# Nanobody edits against limonene-1,2-epoxide hydrolase

This site on bacterial limonene-1,2-epoxide hydrolase posed a mixed chemical problem. Aromatic and methionine side chains lay among amides and charged groups, so a binder had to cover nonpolar surface while accommodating its polar neighbours.

Target sequence: MTRPVDPDQIVRDFSAAWGRADLDYIMDAFAEDAVYHNMPMQPLEGKVAIRAGIEAFLKQSPGGIDFEIVNQVSAGSLVMNERVDTFENEGSKTAAAVAGFFEIDAEGKIKIWRDYFDMGAFQAS

Starting nanobody (VHH): QVQLQESGGGLVQPGGSLRLSCAASGSISIFLALGWYRQPPGKQREWVATITSRGKTNYADSVKGRFAISRDNAKNTVYLQMNDLKPEDTAVYYCNALFRINLSWGQGTQVTVSS

Predicted complex (target, then binder):
Amino acid sequence: MTRPVDPDQIVRDFSAAWGRADLDYIMDAFAEDAVYHNMPMQPLEGKVAIRAGIEAFLKQSPGGIDFEIVNQVSAGSLVMNERVDTFENEGSKTAAAVAGFFEIDAEGKIKIWRDYFDMGAFQAS
Amino acid sequence: QVQLQESGGGLVQPGGSLRLSCAASGSISIFLALGWYRQPPGKQREWVATITSRGKTNYADSVKGRFAISRDNAKNTVYLQMNDLKPEDTAVYYCNALFRINLSWGQGTQVTVSS
């Protein structure tokens, strides 16, 4: 029993899960061979590497990340959005403008996720 | 992309001291946490110490009181001061850095504690 894939909604629901720090939901959303690439950094390939990174992040920022989607468009299996990502670490908030690219596979899983941003947005003032 | 390079390893007698350095190719102020891990011969990599962006430090029980992690943002460098070294501290030491969900690793520096 298969529901139609809606890439736009998949990315919106995925984004909300980060805001509640729902690690199980987030990990289930990835394809087994997914590539999660914060473009200034090395890509994370596969769910083992992705989980390790998210666990390390949540240890430092247990509230997760608030993804404020400013604009989102989809075309076929592709989704692009403009976001403001906010997280809190040790009582300090960081907010950064991010452009995201997602490729959703036929099973509704995220196969590729690339985030584009200026690394200077993450430097302490 | 940010690269990490460790240095300062070597051969030292039990009870001796070493200071490891981890030089980053860019600003370390962007990292949520910086740390040191080690891989003893024939064993899995194990955590040693962490320093957060605000300077909070944490240590594995086996090194607490003997090792001190510090950072110098102006030099983009993280340090591990290792005192009262023991043969069981023999390992390849790796620094790492956390940027959001990305863990970056250095290539490692060998520390050998032998009488």

All structures and binding outcomes here were computed, and no affinity measurement supports them. Numbering runs sequentially along each chain, without an antibody scheme. Edits always refer to the nanobody, and each step was built on and compared with the best design so far.

## Step 1: L98I+F99W

In CDR3, Leu98 lay against target Ala56 and Gln60, and Phe99 against target Met41, Phe117, Met119 and Phe122. Once L98I+F99W was made, the predicted interaction was severely undermined. No reliable pose emerged. Altered branching or the larger ring may have fitted poorly, but the two could not be separated.

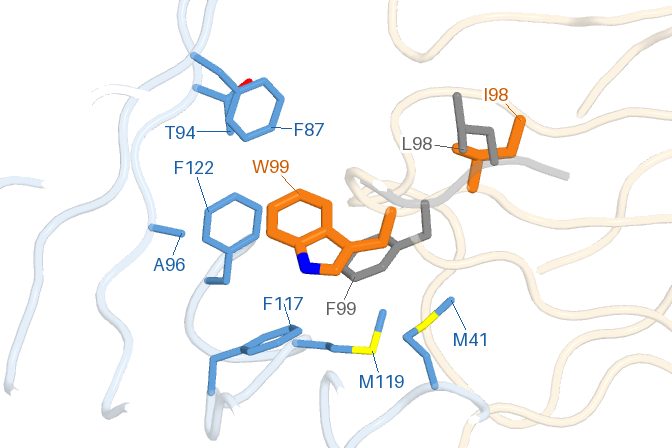
L98I+F99W near target Met41, Phe117 and Phe122, with old side chains gray, new ones orange and target residues blue. Only one of the repeated predictions is pictured each time, with dashes for its possible hydrogen bonds; some don't hold up in repeat predictions, and the text doesn't count them.

## Step 2: I101M

CDR3 Ile101 sat among target Trp18, Tyr36, Leu44, Gly53, Ile54 and Phe57. I101M was judged neutral for predicted binding and was not kept. Methionine retained all these partners except Leu44, suggesting that another flexible, nonpolar chain could serve this pocket.

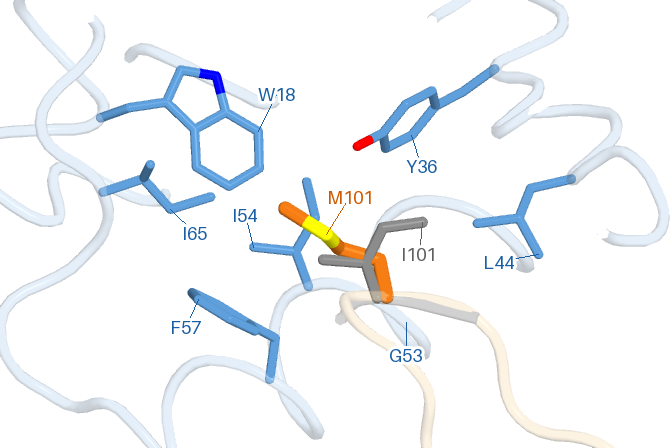
I101M among target Trp18, Tyr36, Leu44, Ile54 and Phe57.

## Step 3: L32V

CDR1 Leu32 touched target Phe57, Gln60, Phe87 and Asn89. L32V probably impaired binding, according to the model. Valine no longer reached Phe57, and binder Leu98 lost target Gln60. The shorter chain apparently underfilled the space, despite new contacts from binder Val2.

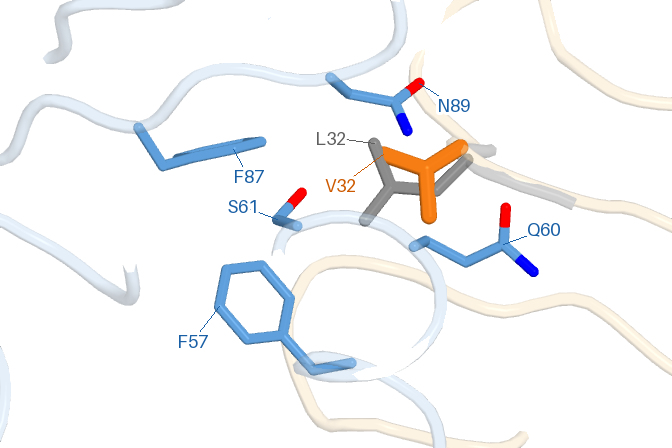
L32V beside target Phe57, Gln60, Phe87 and Asn89.

## Step 4: L32F+N102D

Leu32 lay against target Phe57 and Phe87, while CDR3 Asn102 touched target Met41 and hydrogen-bonded to Asn38 and the Gln42 backbone. Computed affinity following L32F+N102D turned out far lower. The complex could not be modelled confidently. Crowding by the ring and loss of the amide's hydrogen-bond donor were both plausible causes.

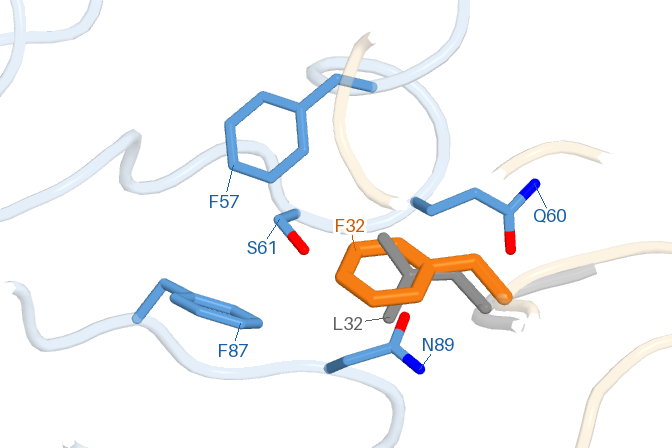
L32F beside target Phe57, Gln60 and Phe87.

## Step 5: I30L+L103V

CDR1 Ile30 contacted target Phe122 and Gln123, and CDR3 Leu103 rested on target Ala56. Predicted affinity for the I30L+L103V variant went down sharply. Both edits preserved nonpolar character, so shape may have mattered, but there was no dependable pose to implicate either.

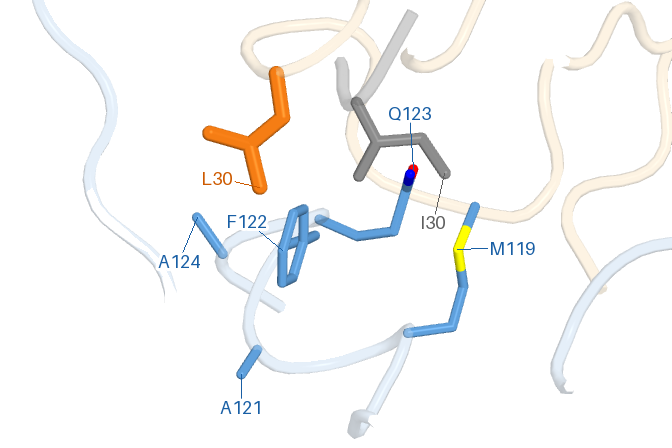
I30L near target Met119, Phe122 and Gln123.

## Step 6: I30R+L98I

This pair replaced Ile30, beside target Phe122 and Gln123, and Leu98, beside target Ala56 and Gln60. With I30R+L98I in place, the modelled interaction was greatly weakened. The binding mode was uncertain. L98I had also featured in step 1, but without a single-edit variant its share remained unknown.

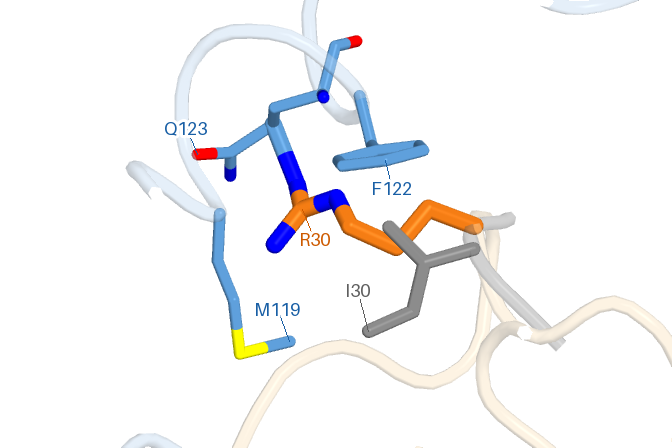
I30R near target Met119, Phe122 and Gln123.

## Step 7: I30K

Here Ile30 alone was changed at its contact with target Phe122 and Gln123. I30K proved a heavy loser for predicted binding. Lysine traded that packing for a hydrogen bond to the Phe122 backbone, and binder Ser53 lost its bond to target Asn89. A charged chain seemingly suited this patch poorly, even though binder Arg100 gained a salt bridge to target Asp115.

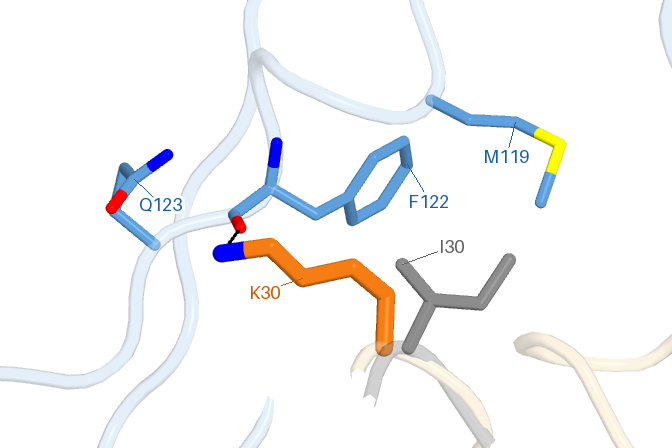
I30K near target Met119, Phe122 and Gln123.

## Step 8: R54N+F99L

CDR2 Arg54 hydrogen-bonded to target Glu90 and Ser92, and Phe99 occupied the target's methionine and phenylalanine cluster. R54N+F99L probably impaired binding severely, by the prediction. Asn54 kept only Ser92, and Leu99 fell short of Phe117. Either loss could have contributed.

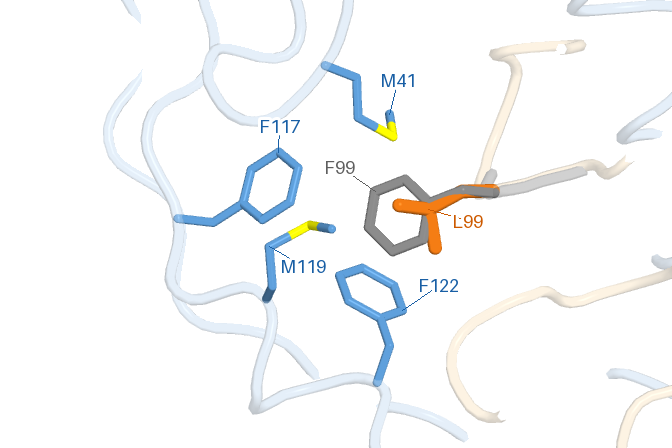
F99L among target Met41, Phe117, Met119 and Phe122.

## Step 9: I101P

Ile101 filled the pocket lined by target Tyr36, Leu44, Ile54 and Phe57. Modelled affinity after I101P came out much lower. No credible pose was found. Unlike methionine, proline offers little reach and constrains the backbone, which may have emptied the pocket or distorted CDR3.

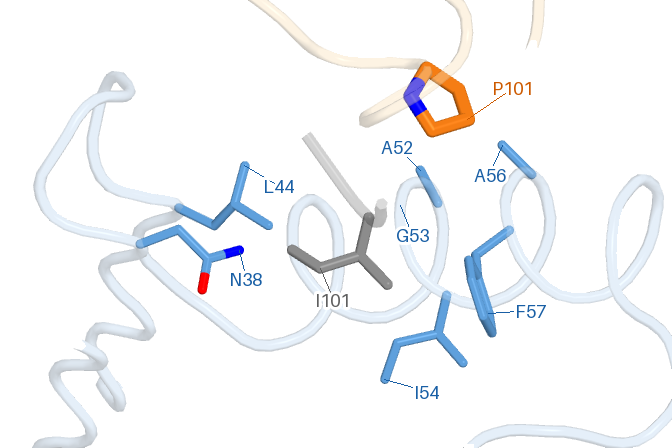
I101P laid onto the earlier design's pose, near target Leu44, Ile54 and Phe57.

## Step 10: F99Y

Phe99 nestled against target Met41, Phe117, Met119 and Phe122. Predicted affinity for the F99Y variant went down. Tyrosine kept those partners and added a hydrogen bond to the Met119 backbone, so the contacts did not explain the decline. Burying a hydroxyl may have cost more than the bond returned.

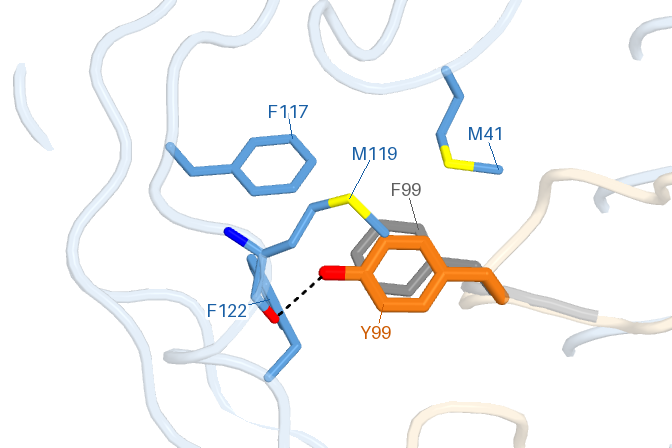
F99Y among target Met41, Phe117, Met119 and Phe122.

## Step 11: T52G

CDR2 Thr52 touched and hydrogen-bonded to target Glu90. Once T52G was made, the predicted interaction was strengthened, and this became the best design so far. Glycine scarcely met Glu90, but the binder's Ser53 backbone now bonded to it, and binder Arg100 gained a hydrogen bond to target Asn38 and a salt bridge to Asp115. Removing the side chain may have let the loops settle more favorably.

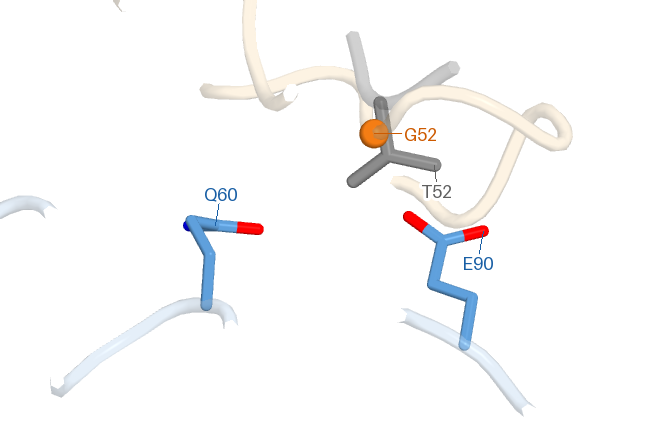
T52G near target Gln60 and Glu90.

## Step 12: L32E

In the T52G design, Leu32 still touched target Phe57, Gln60, Phe87 and Asn89. L32E was a loser for predicted binding. Glutamate kept only Phe87 and Asn89, and binder Arg100 lost its new links to target Asn38 and Asp115. A carboxylate was probably unwelcome beside the aromatic rings.

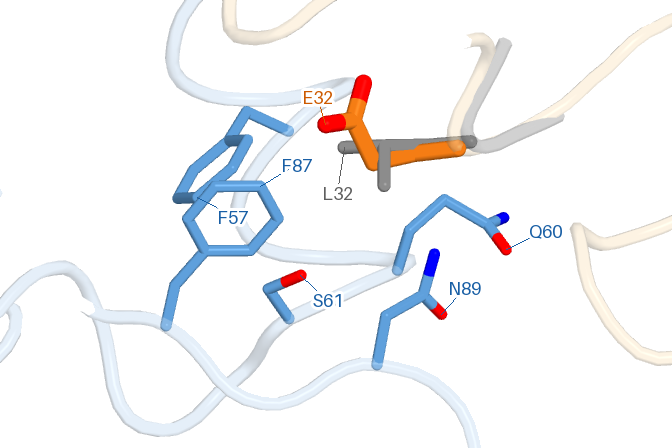
L32E beside target Phe57, Gln60, Phe87 and Asn89.

## Step 13: G52Y

Gly52 only grazed target Glu90. The model indicated that G52Y probably impaired binding greatly. Tyrosine touched Glu90 and hydrogen-bonded to target Gln60, but binder Ser53 lost its backbone bond to Glu90. Bulk here may have displaced CDR2, outweighing the added contacts.

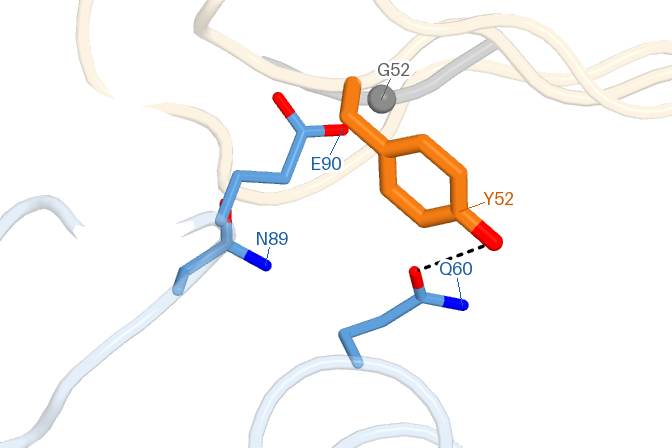
G52Y near target Gln60, Asn89 and Glu90.

## Step 14: A33F

CDR1 Ala33 rested against target Gln60. Computed affinity following A33F turned out lower. Phenylalanine found no additional partner, and the bond from binder Ser53 to target Glu90 disappeared. Other nonpolar contacts formed, so the cause was unclear, although the ring may have shifted the neighbouring loops.

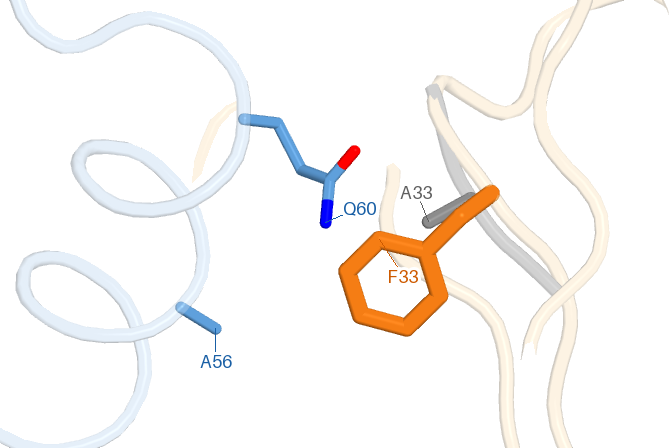
A33F near target Ala56 and Gln60.

## Step 15: I30V+S104L

By this stage Ile30 touched only target Gln123, and CDR3 Ser104 barely reached target Met41. Predicted affinity for the I30V+S104L variant went up, and both edits were carried forward with T52G. Val30 contacted Met119, Phe122 and Gln123, Leu104 lay against Met41, and binder Val2 reached Met119. Better nonpolar coverage plausibly outweighed the loss of binder Ser53's backbone bond to Glu90, though neither edit could be credited alone.

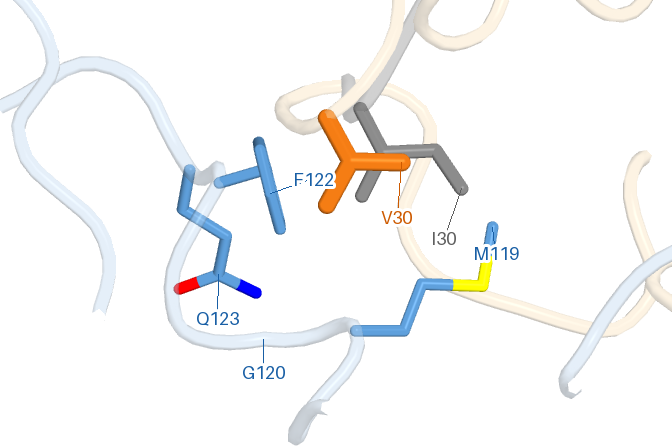
I30V beside target Met119, Phe122 and Gln123.

## Step 16: G52E+F99W

Gly52 lay at the edge of target Glu90, and Phe99 against target Met41, Phe117, Met119 and Phe122. After G52E+F99W, the modelled interaction was badly undermined. Glu52 placed negative charge beside Glu90. Trp99 additionally touched target Asn38, while binder Arg100 lost its bond to that residue. Repulsion, crowding or both could have been responsible.

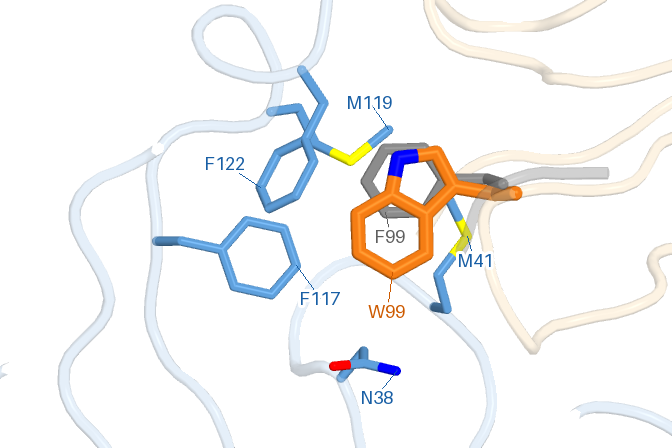
F99W among target Asn38, Met41, Phe117, Met119 and Phe122.

## Step 17: R54S

Arg54 lay against target Glu90 and Ser92, with its backbone bonded to Glu90. R54S was rated neutral for predicted binding and was not adopted. Serine lost Ser92 but kept the backbone bond and added another to Glu90, as did binder Ser53. Arginine's length and charge therefore seemed dispensable.

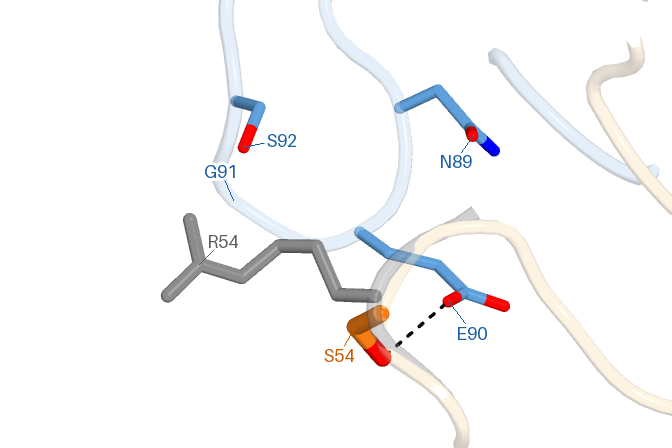
R54S near target Asn89, Glu90 and Ser92.

## Step 18: S53P

CDR2 Ser53 hydrogen-bonded to target Asn89. S53P probably made no difference to modelled binding, and serine was retained. Proline rested against Asn89 and Glu90, while binder Arg54 switched from packing to hydrogen bonding with target Ser92. These contacts apparently offset the missing hydroxyl.

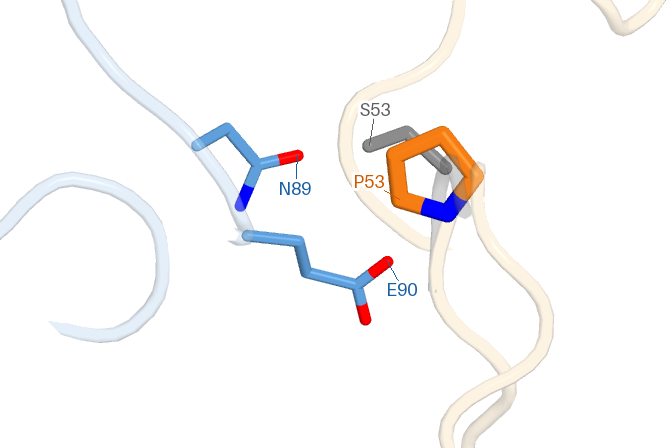
S53P beside target Asn89 and Glu90.

## Step 19: L32W

Leu32 remained against target Phe57, Gln60, Phe87 and Asn89. Expected affinity following L32W turned out far lower. Tryptophan kept both rings, reached target Phe122 and bonded to Gln60 through its backbone, but no longer packed against Gln60 or Asn89. Binder Val2 also lost target Met119. The indole was probably too large to sit as leucine had.

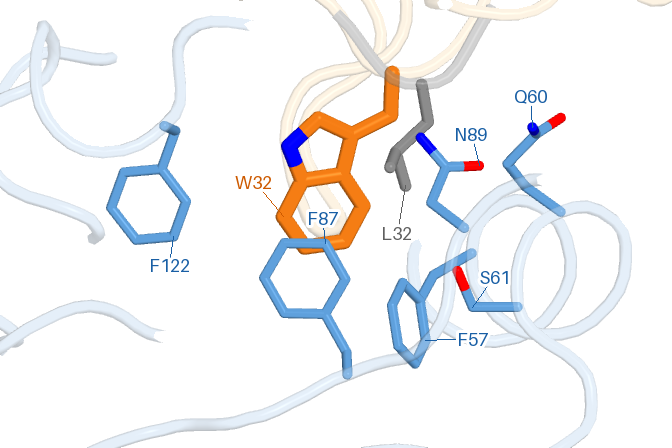
L32W among target Phe57, Gln60, Phe87, Asn89 and Phe122.

## The resulting design

The best design overall carried I30V+T52G+S104L. Its predicted binding was far better than that of the starting nanobody, and its interface was modelled with confidence.

Final sequence: QVQLQESGGGLVQPGGSLRLSCAASGSISVFLALGWYRQPPGKQREWVATIGSRGKTNYADSVKGRFAISRDNAKNTVYLQMNDLKPEDTAVYYCNALFRINLLWGQGTQVTVSS

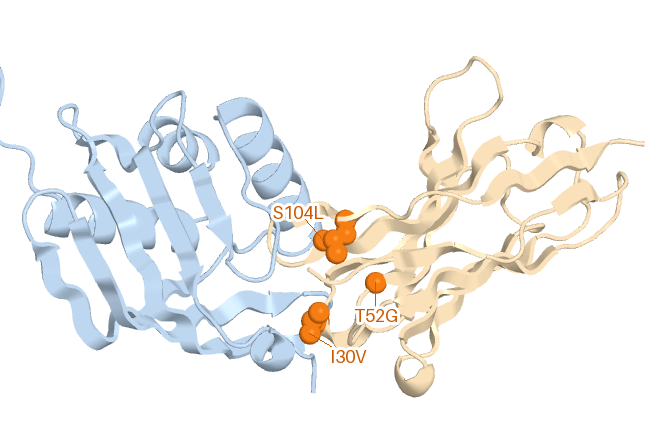
The final complex, with the target pale blue, the binder pale orange and side chains that differ from the start as orange spheres.

## What the predictions favor at this site

The predictions favored closely fitted nonpolar side chains at the centre: binder Phe99 against target Met41, Phe117, Met119 and Phe122, isoleucine or methionine at binder position 101 against Tyr36, Ile54 and Phe57, and binder Leu32 against Phe57 and Phe87. Binder Val30 and Leu104, tested only together, extended this coverage.

Polar anchors came from binder Arg100, paired with target Asp85 and Asp115, and binder Asn102, bonded to target Asn38 and Gln42, although neither was varied alone. In CDR2, glycine was preferred at position 52, while position 53 tolerated proline and position 54 serine.

The predictions disfavored lysine at binder position 30, shorter, charged or much larger residues at 32, aromatic bulk at 33 or 52, a hydroxyl on the ring at 99, and proline at 101. Added hydrogen bonds did not rescue side chains that seemed mismatched in size or polarity.